# An antibody Fv against a bacterial Knr4/Smi1-like domain

The binder covered a mixed surface on a bacterial Knr4/Smi1-like domain-containing protein: strands bearing aromatic and aliphatic side chains, acidic residues around them, and neighbouring helices.

Target sequence: MIEVDKKSIVYPLPSNERIADFEKAYRIEFPSEYKDFLKKYNGATLLTNILKIRDFEYIVERFLCLLDEPNENKIDGWYDLSVVLTQLDDRLIEDEDMVGMNIIPIASMFAGNFICLDYRNNSDPEIVIWFHEESGEFSPVTDKIADSINDFFNMLSKD

Starting Fv: VH: QVQLVESGGGVVQPGRSLRLSCAASGFTKRVEAMHWVRQAPGKGLEWVAVIFLYRGRQSYIESVKGRFTISRDNSKNTLYLQMNSLRVEDTAVYYCALLDYSSYADFDNWGQGTLVTVSS VL: DVVMTQSPLSLAVTLGQPASISCRSTQSLSLQPWLVFLNWFQQRPGQSPRRLIYKVSERDSGVPDRFSGSESGTDFTLKISRVEAEDVGLYYCMQDLQLPRTFGQGTKVEIK

The predicted pose of the binder on its target:
Amino acid sequence: MIEVDKKSIVYPLPSNERIADFEKAYRIEFPSEYKDFLKKYNGATLLTNILKIRDFEYIVERFLCLLDEPNENKIDGWYDLSVVLTQLDDRLIEDEDMVGMNIIPIASMFAGNFICLDYRNNSDPEIVIWFHEESGEFSPVTDKIADSINDFFNMLSKD
Amino acid sequence: QVQLVESGGGVVQPGRSLRLSCAASGFTKRVEAMHWVRQAPGKGLEWVAVIFLYRGRQSYIESVKGRFTISRDNSKNTLYLQMNSLRVEDTAVYYCALLDYSSYADFDNWGQGTLVTVSS
Amino acid sequence: DVVMTQSPLSLAVTLGQPASISCRSTQSLSLQPWLVFLNWFQQRPGQSPRRLIYKVSERDSGVPDRFSGSESGTDFTLKISRVEAEDVGLYYCMQDLQLPRTFGQGTKVEIK
């Protein structure tokens, strides 16, 4: 159901090894559908970029990418999964004593919000919006929008 | 297009209350927040308050905290500003506005304004 | 609170000549490198404000390309490449990185 703007795909596409390295570093396992998306459409903008929730329509700006060398890509390197995690830092962590990241941004929304994989309650992550305006250090504010990445993809539509 | 129309302004004495309304019409599904901005006669723009529509969070400029309440009525698609304990320095044209970034920003993002005069 | 300081506060320009308005923030307005929360508004005489530019340099719908915005650190600039009679009015920068939102003092643009 998702349609990708093929010109927006960020190359090189991540290898299975690069994805596995990320998963090991953050002690998570990506859903298979999300790994397939990364390997096929790394960092892309969708033509199906409208997220309808209750009576609202949000725009998914683009997906984050996974790069071997984010520092060497001057444009898309800023949208790398690890780079974004580093920039948001403890605004994604619920408790100072928590080990590891449990809220993983995967797509940017306008105005500084992110679509995230949420591992806080289950190794199979839920999909949440993380809200920039309301989140603070060790105080992420989120709202659940889907049970799985596949359900999230099915919520997306064209304008 | 979203269109915004303010009403409820008038002349009141200090210490009294006034309730402003902002009727929103048109395509409002992409409106994430609604703001009140005021402009005292001959002065610049001053942000007053916001309500974020998805989660209902409210925030205010310090000088109006505890006196002003922003709210909305989803059934009427209407934003309100309840202004209590009005002071002379609250005298201004009050605008309802969409200030936040939008990727489909074809909005006329400000109403026409409604004048509030607080004088004895 | 983030303080936005505009310069000049008043500007008289000959028709067809360029105009430049500066705005300085007391802190970075960047949330991410691609997302800088600086906007410019125009208020023509007797009218409500309208947004000209968001995200430093993105023109809003219907805004002529003679308007452009740029940044250098915490300094922001609105340029009008060739001033027209309809450009008379007040111009404000505003940050929307954090609450409270804050405006600059305004710059009055007049035709000389």
């Amino acid at each position: 159901m998702i349609e990708v703007d093929k010109k927006s795909i960020v190359y090189p596409l991540p290898s299975n090894e690069r994805i596995a390295d990320f998963e090991k570093a953050y002690r998570i396992e990506f859903p298979s559908e999300y790994k397939d998306f990364l390997k096929k459409y790394n960092g892309a903008t969708l033509l199906t970029n409208i997220l309808k929730i209750r009576d609202f329509e949000y725009i998914v700006e683009r997906f984050l990418c996974l790069l071997d060398e984010p520092n060497e890509n001057k444009i898309d390197g800023w949208y790398d999964l690890s780079v974004v995690l580093t920039q948001l830092d403890d605004r994604l962590i619920e408790d100072e004593d928590m080990v590891g990241m449990n809220i993983i941004p995967i797509a940017s929304m306008f105005a500084g919000n992110f679509i995230c994989l949420d591992y806080r309650n289950n190794s199979d992550p839920e999909i949440v919006i993380w809200f920039h305006e309301e989140s603070g250090e060790f105080s992420p504010v989120t709202d659940k929008i889907a049970d799985s990445i596949n359900d999230f993809f099915n919520m997306l539509s064209k304008d | 297009q979203v269109q915004l129309v303010e009403s409820g302004g008038g002349v009141v004495q200090p210490g009294r209350s006034l309730r402003l309304s902002c009727a929103a019409s048109g395509f409002t599904k992409r409106v994430e927040a609604m703001h009140w901005v005021r402009q005292a006669p001959g002065k610049g723009l001053e942000w007053v308050a916001v309500i974020f529509l998805y989660r209902g969070r409210q925030s205010y400029i310090e000088s109006v905290k505890g006196r002003f309440t922003i709210s909305r009525d989803n059934s009427k698609n209407t934003l309100y500003l309840q202004m209590n304990s009005l002071r002379v320095e609250d005298t201004a044209v009050y605008y309802c506005a969409l200030l936040d970034y939008s990727s489909y920003a074809d909005f006329d993002n400000w109403g026409q304004g409604t004048l509030v005069t607080v004088s004895s | 609170d983030v303080v936005m300081t505009q310069s000049p506060l008043s500007l008289a320009v000959t028709l067809g000549q360029p105009a430049s308005i500066s705005c300085r923030s007391t802190q970075s307005l960047s949330l991410q490198p691609w997302l800088v929360f600086l906007n410019w508004f125009q208020q023509r005489p007797g009218q409500s404000p309208r947004r000209l530019i968001y995200k430093v340099s993105e023109r809003d719908s219907g805004v002529p390309d003679r308007f452009s915005g740029s940044e250098s650190g915490t300094d922001f600039t609105l340029k009008i490449s060739r001033v027209e009679a309809e450009d008379v009015g007040l111009y404000y920068c505003m940050q929307d990185l954090q609450l409270p939102r804050t405006f600059g003092q305004g710059t009055k643009v007049e035709i000389k």

All structures and outcomes here were computed, and none was confirmed by experiment. Numbering runs sequentially along each chain, without an antibody scheme. Each mutant was compared with the parent sequence, the best design up to that point.

## The aromatic strands and their acidic edge

Heavy-chain Tyr54Arg + heavy-chain Tyr101Trp + light-chain Phe37Trp underperformed badly in silico. Heavy-chain Tyr54 had nestled among the target's Ile53, Phe56, Tyr58 and Phe131 and hydrogen-bonded to Asp143, while the other replaced rings had touched the target's Phe110 and Ala111. The mutant could not be placed reliably, so its contacts offered no explanation.

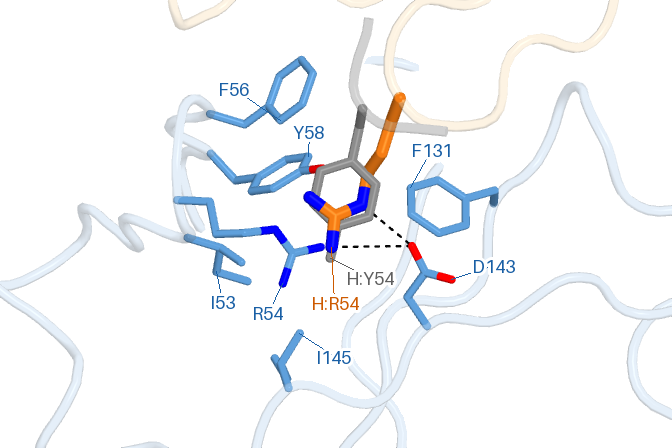
Heavy-chain Tyr54Arg, with the old side chain gray, the new one orange, and target residues including Phe56, Tyr58 and Asp143 blue. Here and below, any dashes link polar atoms that lie close in one sampled model; the text follows the consensus of the predictions, so the two can differ.

Heavy-chain Lys29Asn + heavy-chain Tyr104Phe + light-chain Arg101Gln was predicted to destabilize the complex. Asn29 kept the backbone hydrogen bond to the target's Glu57. Phe104, lacking a hydroxyl, lost the bond to the target's Asp159, and Gln101 traded a salt bridge with the target's Glu133 for a hydrogen bond. Weaker pairing with these acids may have been the cost.

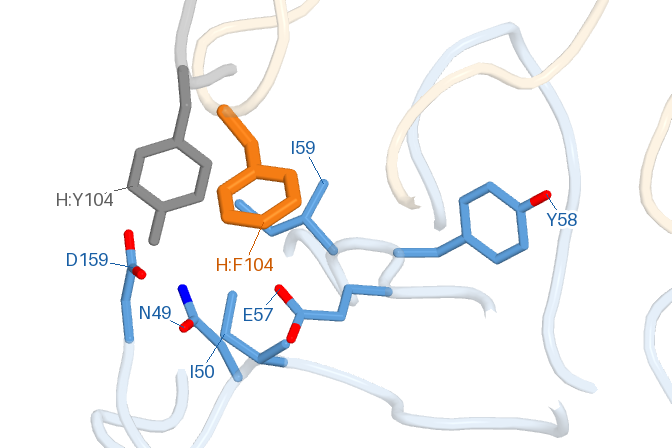
Heavy-chain Tyr104Phe near the target's Ile50, Ile59 and Asp159.

The heavy-chain mutant Lys29Phe + Tyr101Ile fell far below the parent sequence in silico. Phe29 retained the backbone bond and added packing against the target's Asp55 and Phe56. Ile101, however, made no lasting contact where tyrosine had met the target's Phe110, and heavy-chain Tyr104 lost its bond to the target's Asp159.

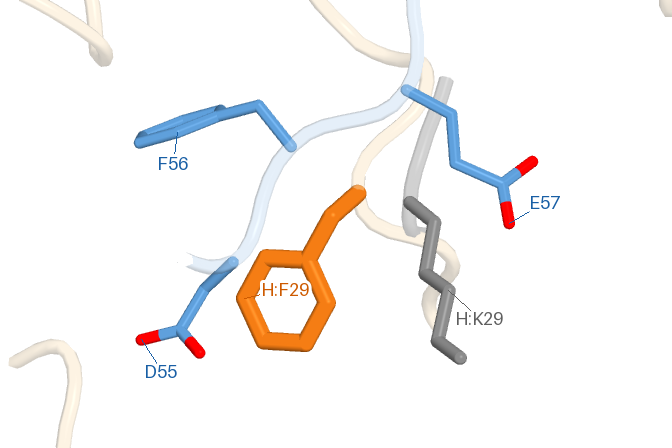
Heavy-chain Lys29Phe beside the target's Asp55, Phe56 and Glu57.

Strong destabilization was predicted for heavy-chain Lys29Pro + Arg30Tyr. No dependable pose emerged, leaving only chemistry as a guide. Proline has no backbone NH and could have disturbed the pairing with the target's Glu57, while tyrosine could not reproduce the salt bridges from Arg30 to the target's Glu57 and Asp159.

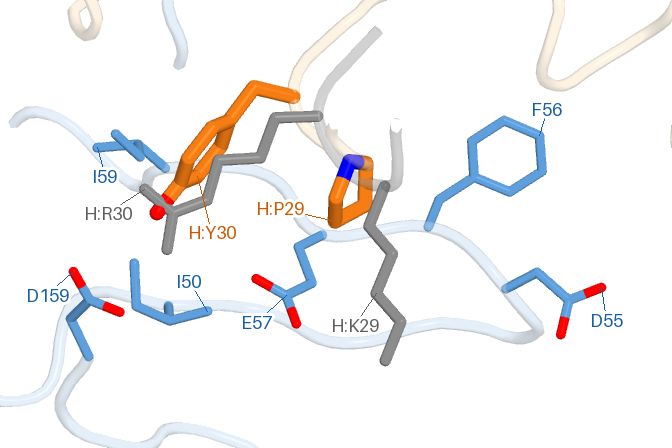
Heavy-chain Lys29Pro + Arg30Tyr near the target's Phe56, Glu57 and Asp159.

Heavy-chain Tyr54Pro + heavy-chain Tyr101Glu + light-chain Pro33Gly underperformed in silico. Pro54 reached only the target's Phe56, a fraction of the pocket that tyrosine had filled. Glu101 merely grazed the target's Phe110, as Gly33 did its Trp78. Packing thinned at every changed site, so none could be singled out.

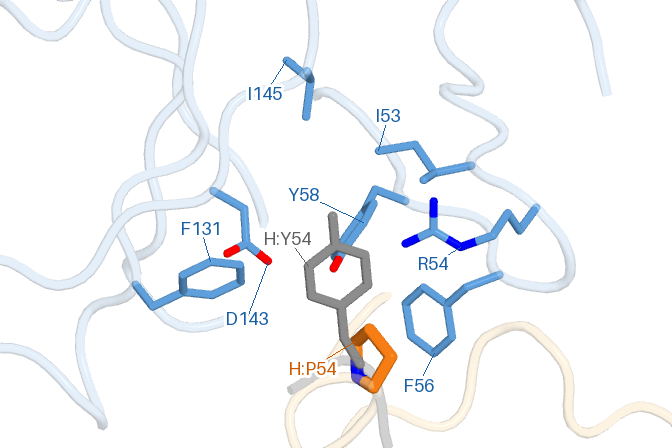
Heavy-chain Tyr54Pro among the target's Ile53, Phe56, Tyr58 and Phe131.

## The light-chain contacts around the target's Gly112 and His132

Light-chain Phe37Tyr + Leu97Phe was predicted to make the complex less stable. Phe37 had rested on the target's Ala111, but tyrosine only skimmed it, and light-chain Leu31 lost the target's Gly112. Position 97 stayed peripheral. The added hydroxyl may have been awkward against this small, nonpolar patch.

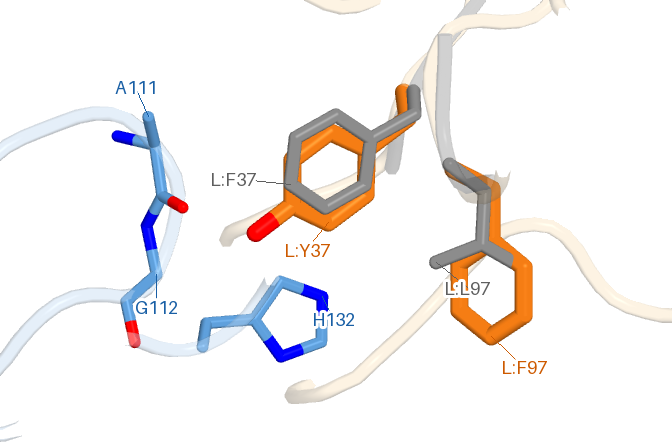
Light-chain Phe37Tyr + Leu97Phe beside the target's Ala111, Gly112 and His132.

With heavy-chain Arg57Val + light-chain Leu31Lys, the design again underperformed in silico. Val57 still touched the target's Glu134 but gave up arginine's hydrogen bond to the Glu133 backbone. Lys31 kept the target's His132, lost Gly112 and placed a positive charge near the target's Arg91, where repulsion was plausible.

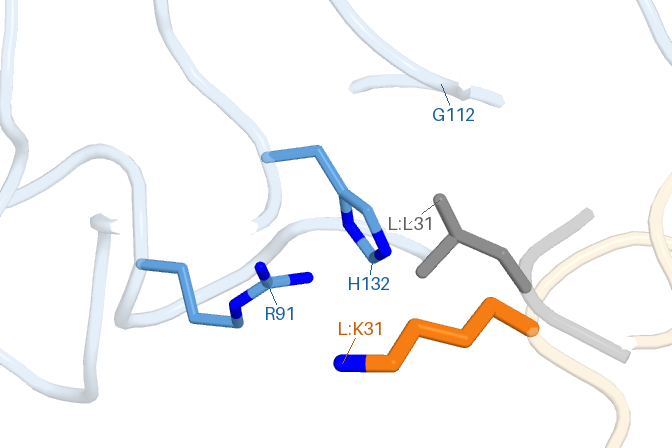
Light-chain Leu31Lys near the target's Arg91, Gly112 and His132.

## The heavy-chain loops along the strands

Heavy-chain Lys29Ser + heavy-chain Glu32Gln + light-chain Gln32Ala outperformed the parent sequence by a wide margin in silico. Ser29 preserved the backbone bond to the target's Glu57 and now packed against Phe56. Heavy-chain Gln32 stayed on the target's Tyr58, while light-chain Ala32 let go of the target's Phe114. Nearby, light-chain Leu31 gained the target's Leu88 and heavy-chain Ser102 its Phe110. Removing a negative charge beside an acid-rich surface may have helped, though no change was tested alone. All three were carried forward.

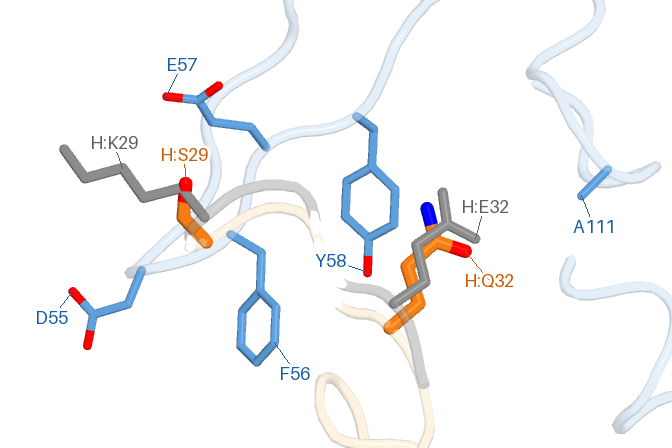
Heavy-chain Lys29Ser + Glu32Gln along the target's Phe56, Glu57 and Tyr58.

Heavy-chain Phe52Thr + Tyr104Trp was predicted to destabilize the complex severely. Phe52 had lain across the target's Glu133 and Glu134, whereas the short threonine scarcely reached Glu134. Trp104 gained the target's Ile50 and Tyr58, but both it and heavy-chain Ser102 lost the target's Phe110. The extra bulk apparently did not compensate.

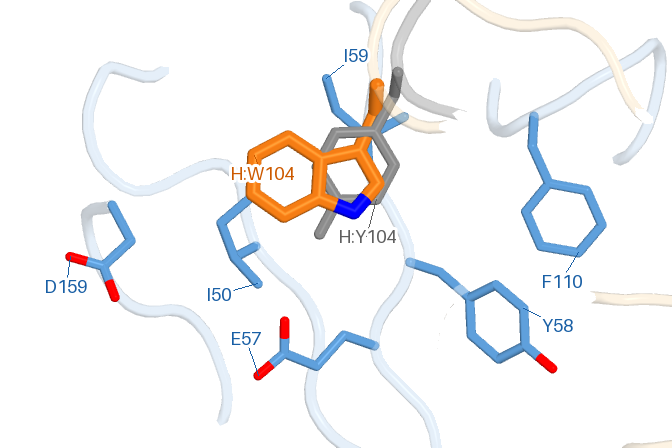
Heavy-chain Tyr104Trp near the target's Ile50, Tyr58, Ile59 and Phe110.

Heavy-chain Tyr54Pro + Tyr104Pro performed about as well as the parent sequence in silico and was not kept. Pro54 touched only the target's Phe56, Pro104 had no persistent partner, and heavy-chain Arg30 picked up the target's Ile59. The contacts did not explain why losing so much packing cost so little.

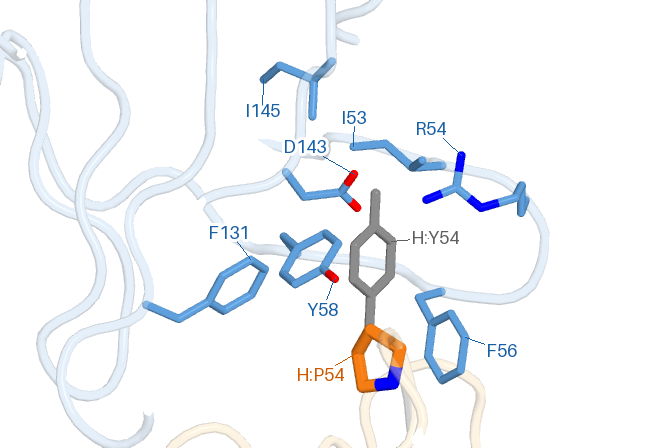
Heavy-chain Tyr54Pro near the target's Phe56, Tyr58, Phe131 and Asp143.

Heavy-chain Tyr54Pro + heavy-chain Tyr101Ser + light-chain Leu31Phe underperformed sharply in silico. Pro54 again met only the target's Phe56, and heavy-chain position 101 lacked steady contact both before and after. Phe31 kept the target's Leu88 and gained Phe114, but left Gly112 and His132. Because Tyr54Pro had just been tolerated alongside another proline, suspicion fell on the other changes, perhaps through altered loop shape or poor fit.

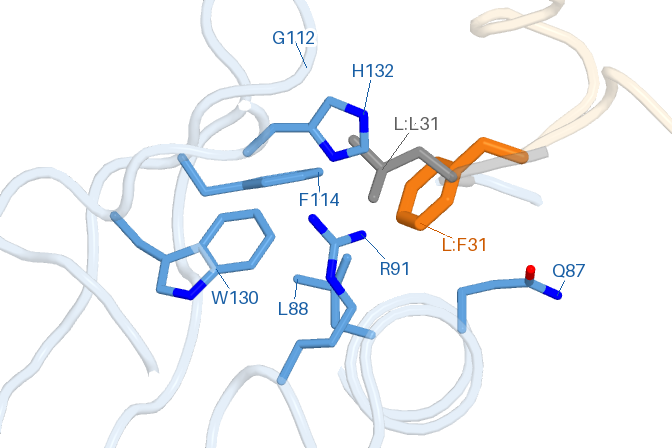
Light-chain Leu31Phe among the target's Leu88, Gly112, Phe114 and His132.

## The rim near the target's Glu134 and the helices

Heavy-chain Arg55Thr + light-chain Pro33Trp was predicted to stabilize the complex. Thr55 stayed on the target's Phe131 and exchanged a salt bridge with Glu134 for a hydrogen bond, while heavy-chain Arg57 took over contact with the target's Val141. Trp33 kept the target's Trp78 and added packing and a backbone hydrogen bond at Gln87. Light-chain Leu31 and Leu35 also reached the target's Trp130 and Phe114, respectively, suggesting a more snugly seated loop. Both changes entered the parent sequence, their separate effects unknown.

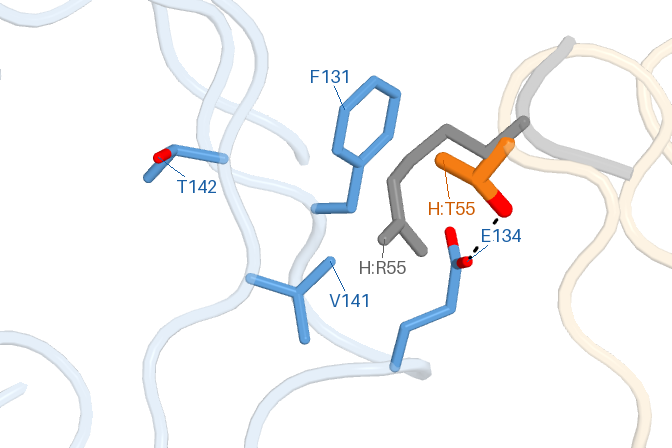
Heavy-chain Arg55Thr beside the target's Phe131, Glu134 and Val141.

The heavy-chain mutant Ser29Ile + Tyr54Ile underperformed in silico. Ile29 held the backbone bond to the target's Glu57 but lost serine's additional hydrogen bond and its contact with Phe56. Ile54 filled part of the pocket without bonding to the target's Asp143. Light-chain Trp33 also parted from the target's Gln87, so the cause may not have been purely local.

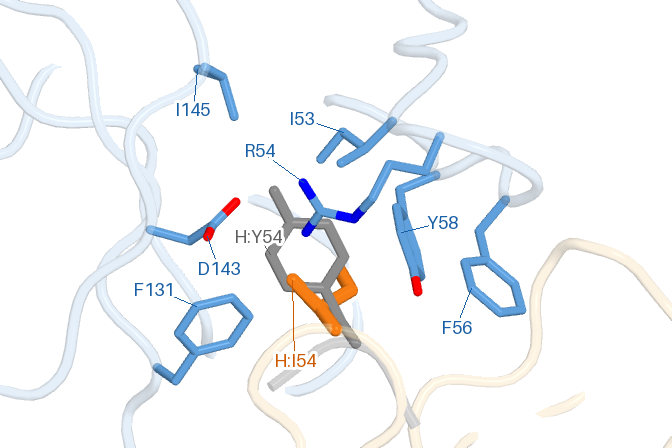
Heavy-chain Tyr54Ile among the target's Ile53, Tyr58, Phe131 and Asp143.

A large loss of stability was predicted for heavy-chain Arg57Asn + light-chain Leu99Tyr. Asn57 hydrogen-bonded to the target's Glu134 and Tyr99 to its Glu133, but arginine's packing on Glu134 and Val141 disappeared. The light chain also lost contact with the target's Trp130 and its backbone bond to Gln87. The new polar bonds seemed a poor exchange.

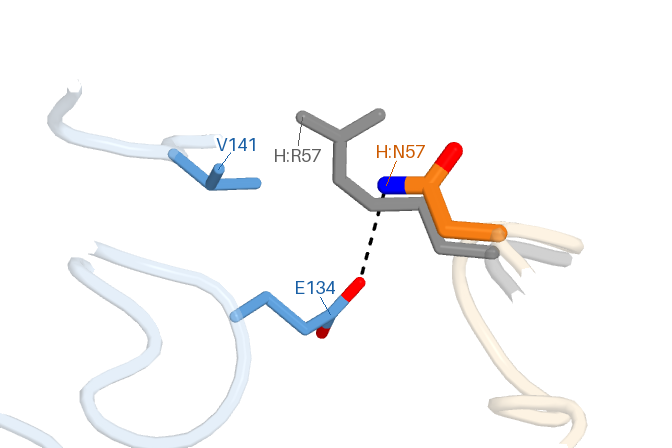
Heavy-chain Arg57Asn near the target's Glu134 and Val141.

Heavy-chain Phe52Leu + heavy-chain Tyr54Gly + light-chain Leu99His underperformed heavily in silico. Leu52 shifted from the target's Glu133 and Glu134 to Phe131. Gly54 made backbone hydrogen bonds to the target's Arg54 and Tyr58 but had no side chain for the pocket, and His99 bonded to the target's Glu133. Here too, added hydrogen bonds apparently failed to replace lost packing.

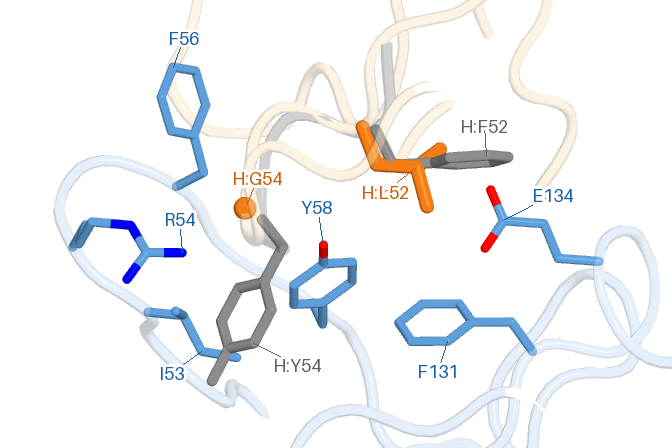
Heavy-chain Tyr54Gly + Phe52Leu near the target's Phe56, Tyr58 and Phe131, with the old binder laid onto the new pose.

Heavy-chain Phe52Val + heavy-chain Leu53Trp + light-chain Phe37Tyr was predicted to destabilize the complex greatly. Val52 hardly reached the target's Glu134, and Trp53 met only the target's Phe56, as leucine had. Tyr37 this time kept its packing and bonded to the target's Ala111 backbone, so its hydroxyl could be accommodated. Heavy-chain Ser29 and Arg30 loosened their hold on the target's Phe56 and Glu57, which may have added to the cost of shrinking position 52.

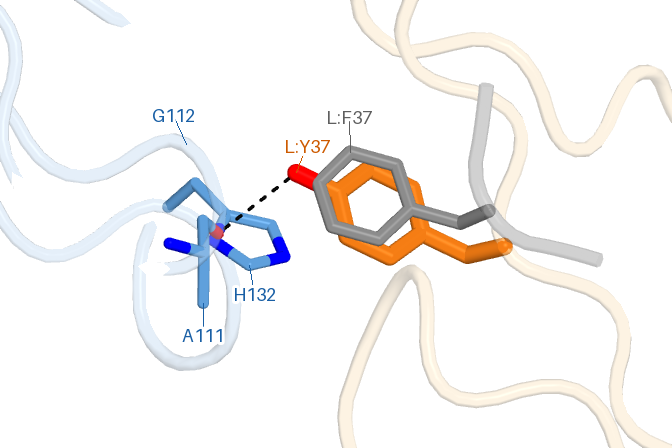
Light-chain Phe37Tyr beside the target's Ala111, Gly112 and His132.

## The interface as a whole

The best design carried heavy-chain Lys29Ser + Glu32Gln + Arg55Thr and light-chain Gln32Ala + Pro33Trp. It far outperformed the starting Fv in silico, with a confidently modelled interface.

Final Fv: VH: QVQLVESGGGVVQPGRSLRLSCAASGFTSRVQAMHWVRQAPGKGLEWVAVIFLYTGRQSYIESVKGRFTISRDNSKNTLYLQMNSLRVEDTAVYYCALLDYSSYADFDNWGQGTLVTVSS VL: DVVMTQSPLSLAVTLGQPASISCRSTQSLSLAWWLVFLNWFQQRPGQSPRRLIYKVSERDSGVPDRFSGSESGTDFTLKISRVEAEDVGLYYCMQDLQLPRTFGQGTKVEIK

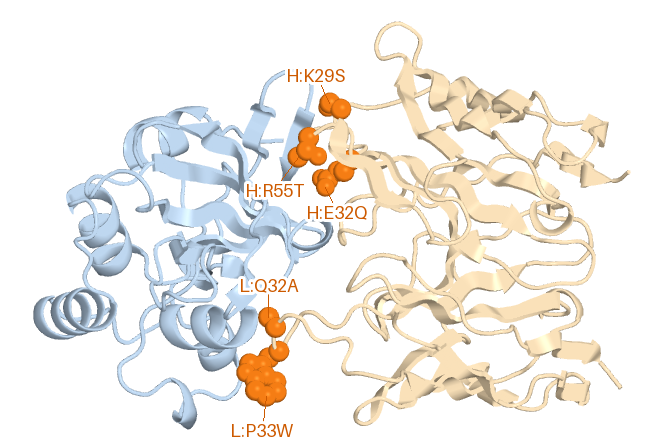
The final complex, with the target pale blue, the binder pale orange and the side chains that differ from the start as orange spheres.

Since changes always came in groups, preferences at single positions remained inferences. On the heavy chain, the predictions favored a small polar Ser29 paired with the target's Glu57 backbone, Arg30 bridging the target's Glu57 and Asp159, and neutral Gln32 on the target's Tyr58. At the target's Glu133 and Glu134, they favored the broad ring of Phe52, a compact Thr55 and the long Arg57. Tyr54 filled the aromatic pocket and bonded to the target's Asp143, although the mutant with prolines at 54 and 104 suggested that neither tyrosine was indispensable.

On the light chain, the predictions favored nonpolar coverage: Leu31 between the target's Leu88 and His132, Trp33 and Trp34 against the helices around the target's Trp78, and Phe37 on its Ala111. Leu99 and Arg101 offered packing and a complementary charge to the target's Glu133.

The predictions argued against shrinking heavy-chain Phe52, replacing heavy-chain Tyr101 or Arg57, placing a positive charge beside the target's Arg91, and giving up packing for extra hydrogen bonds.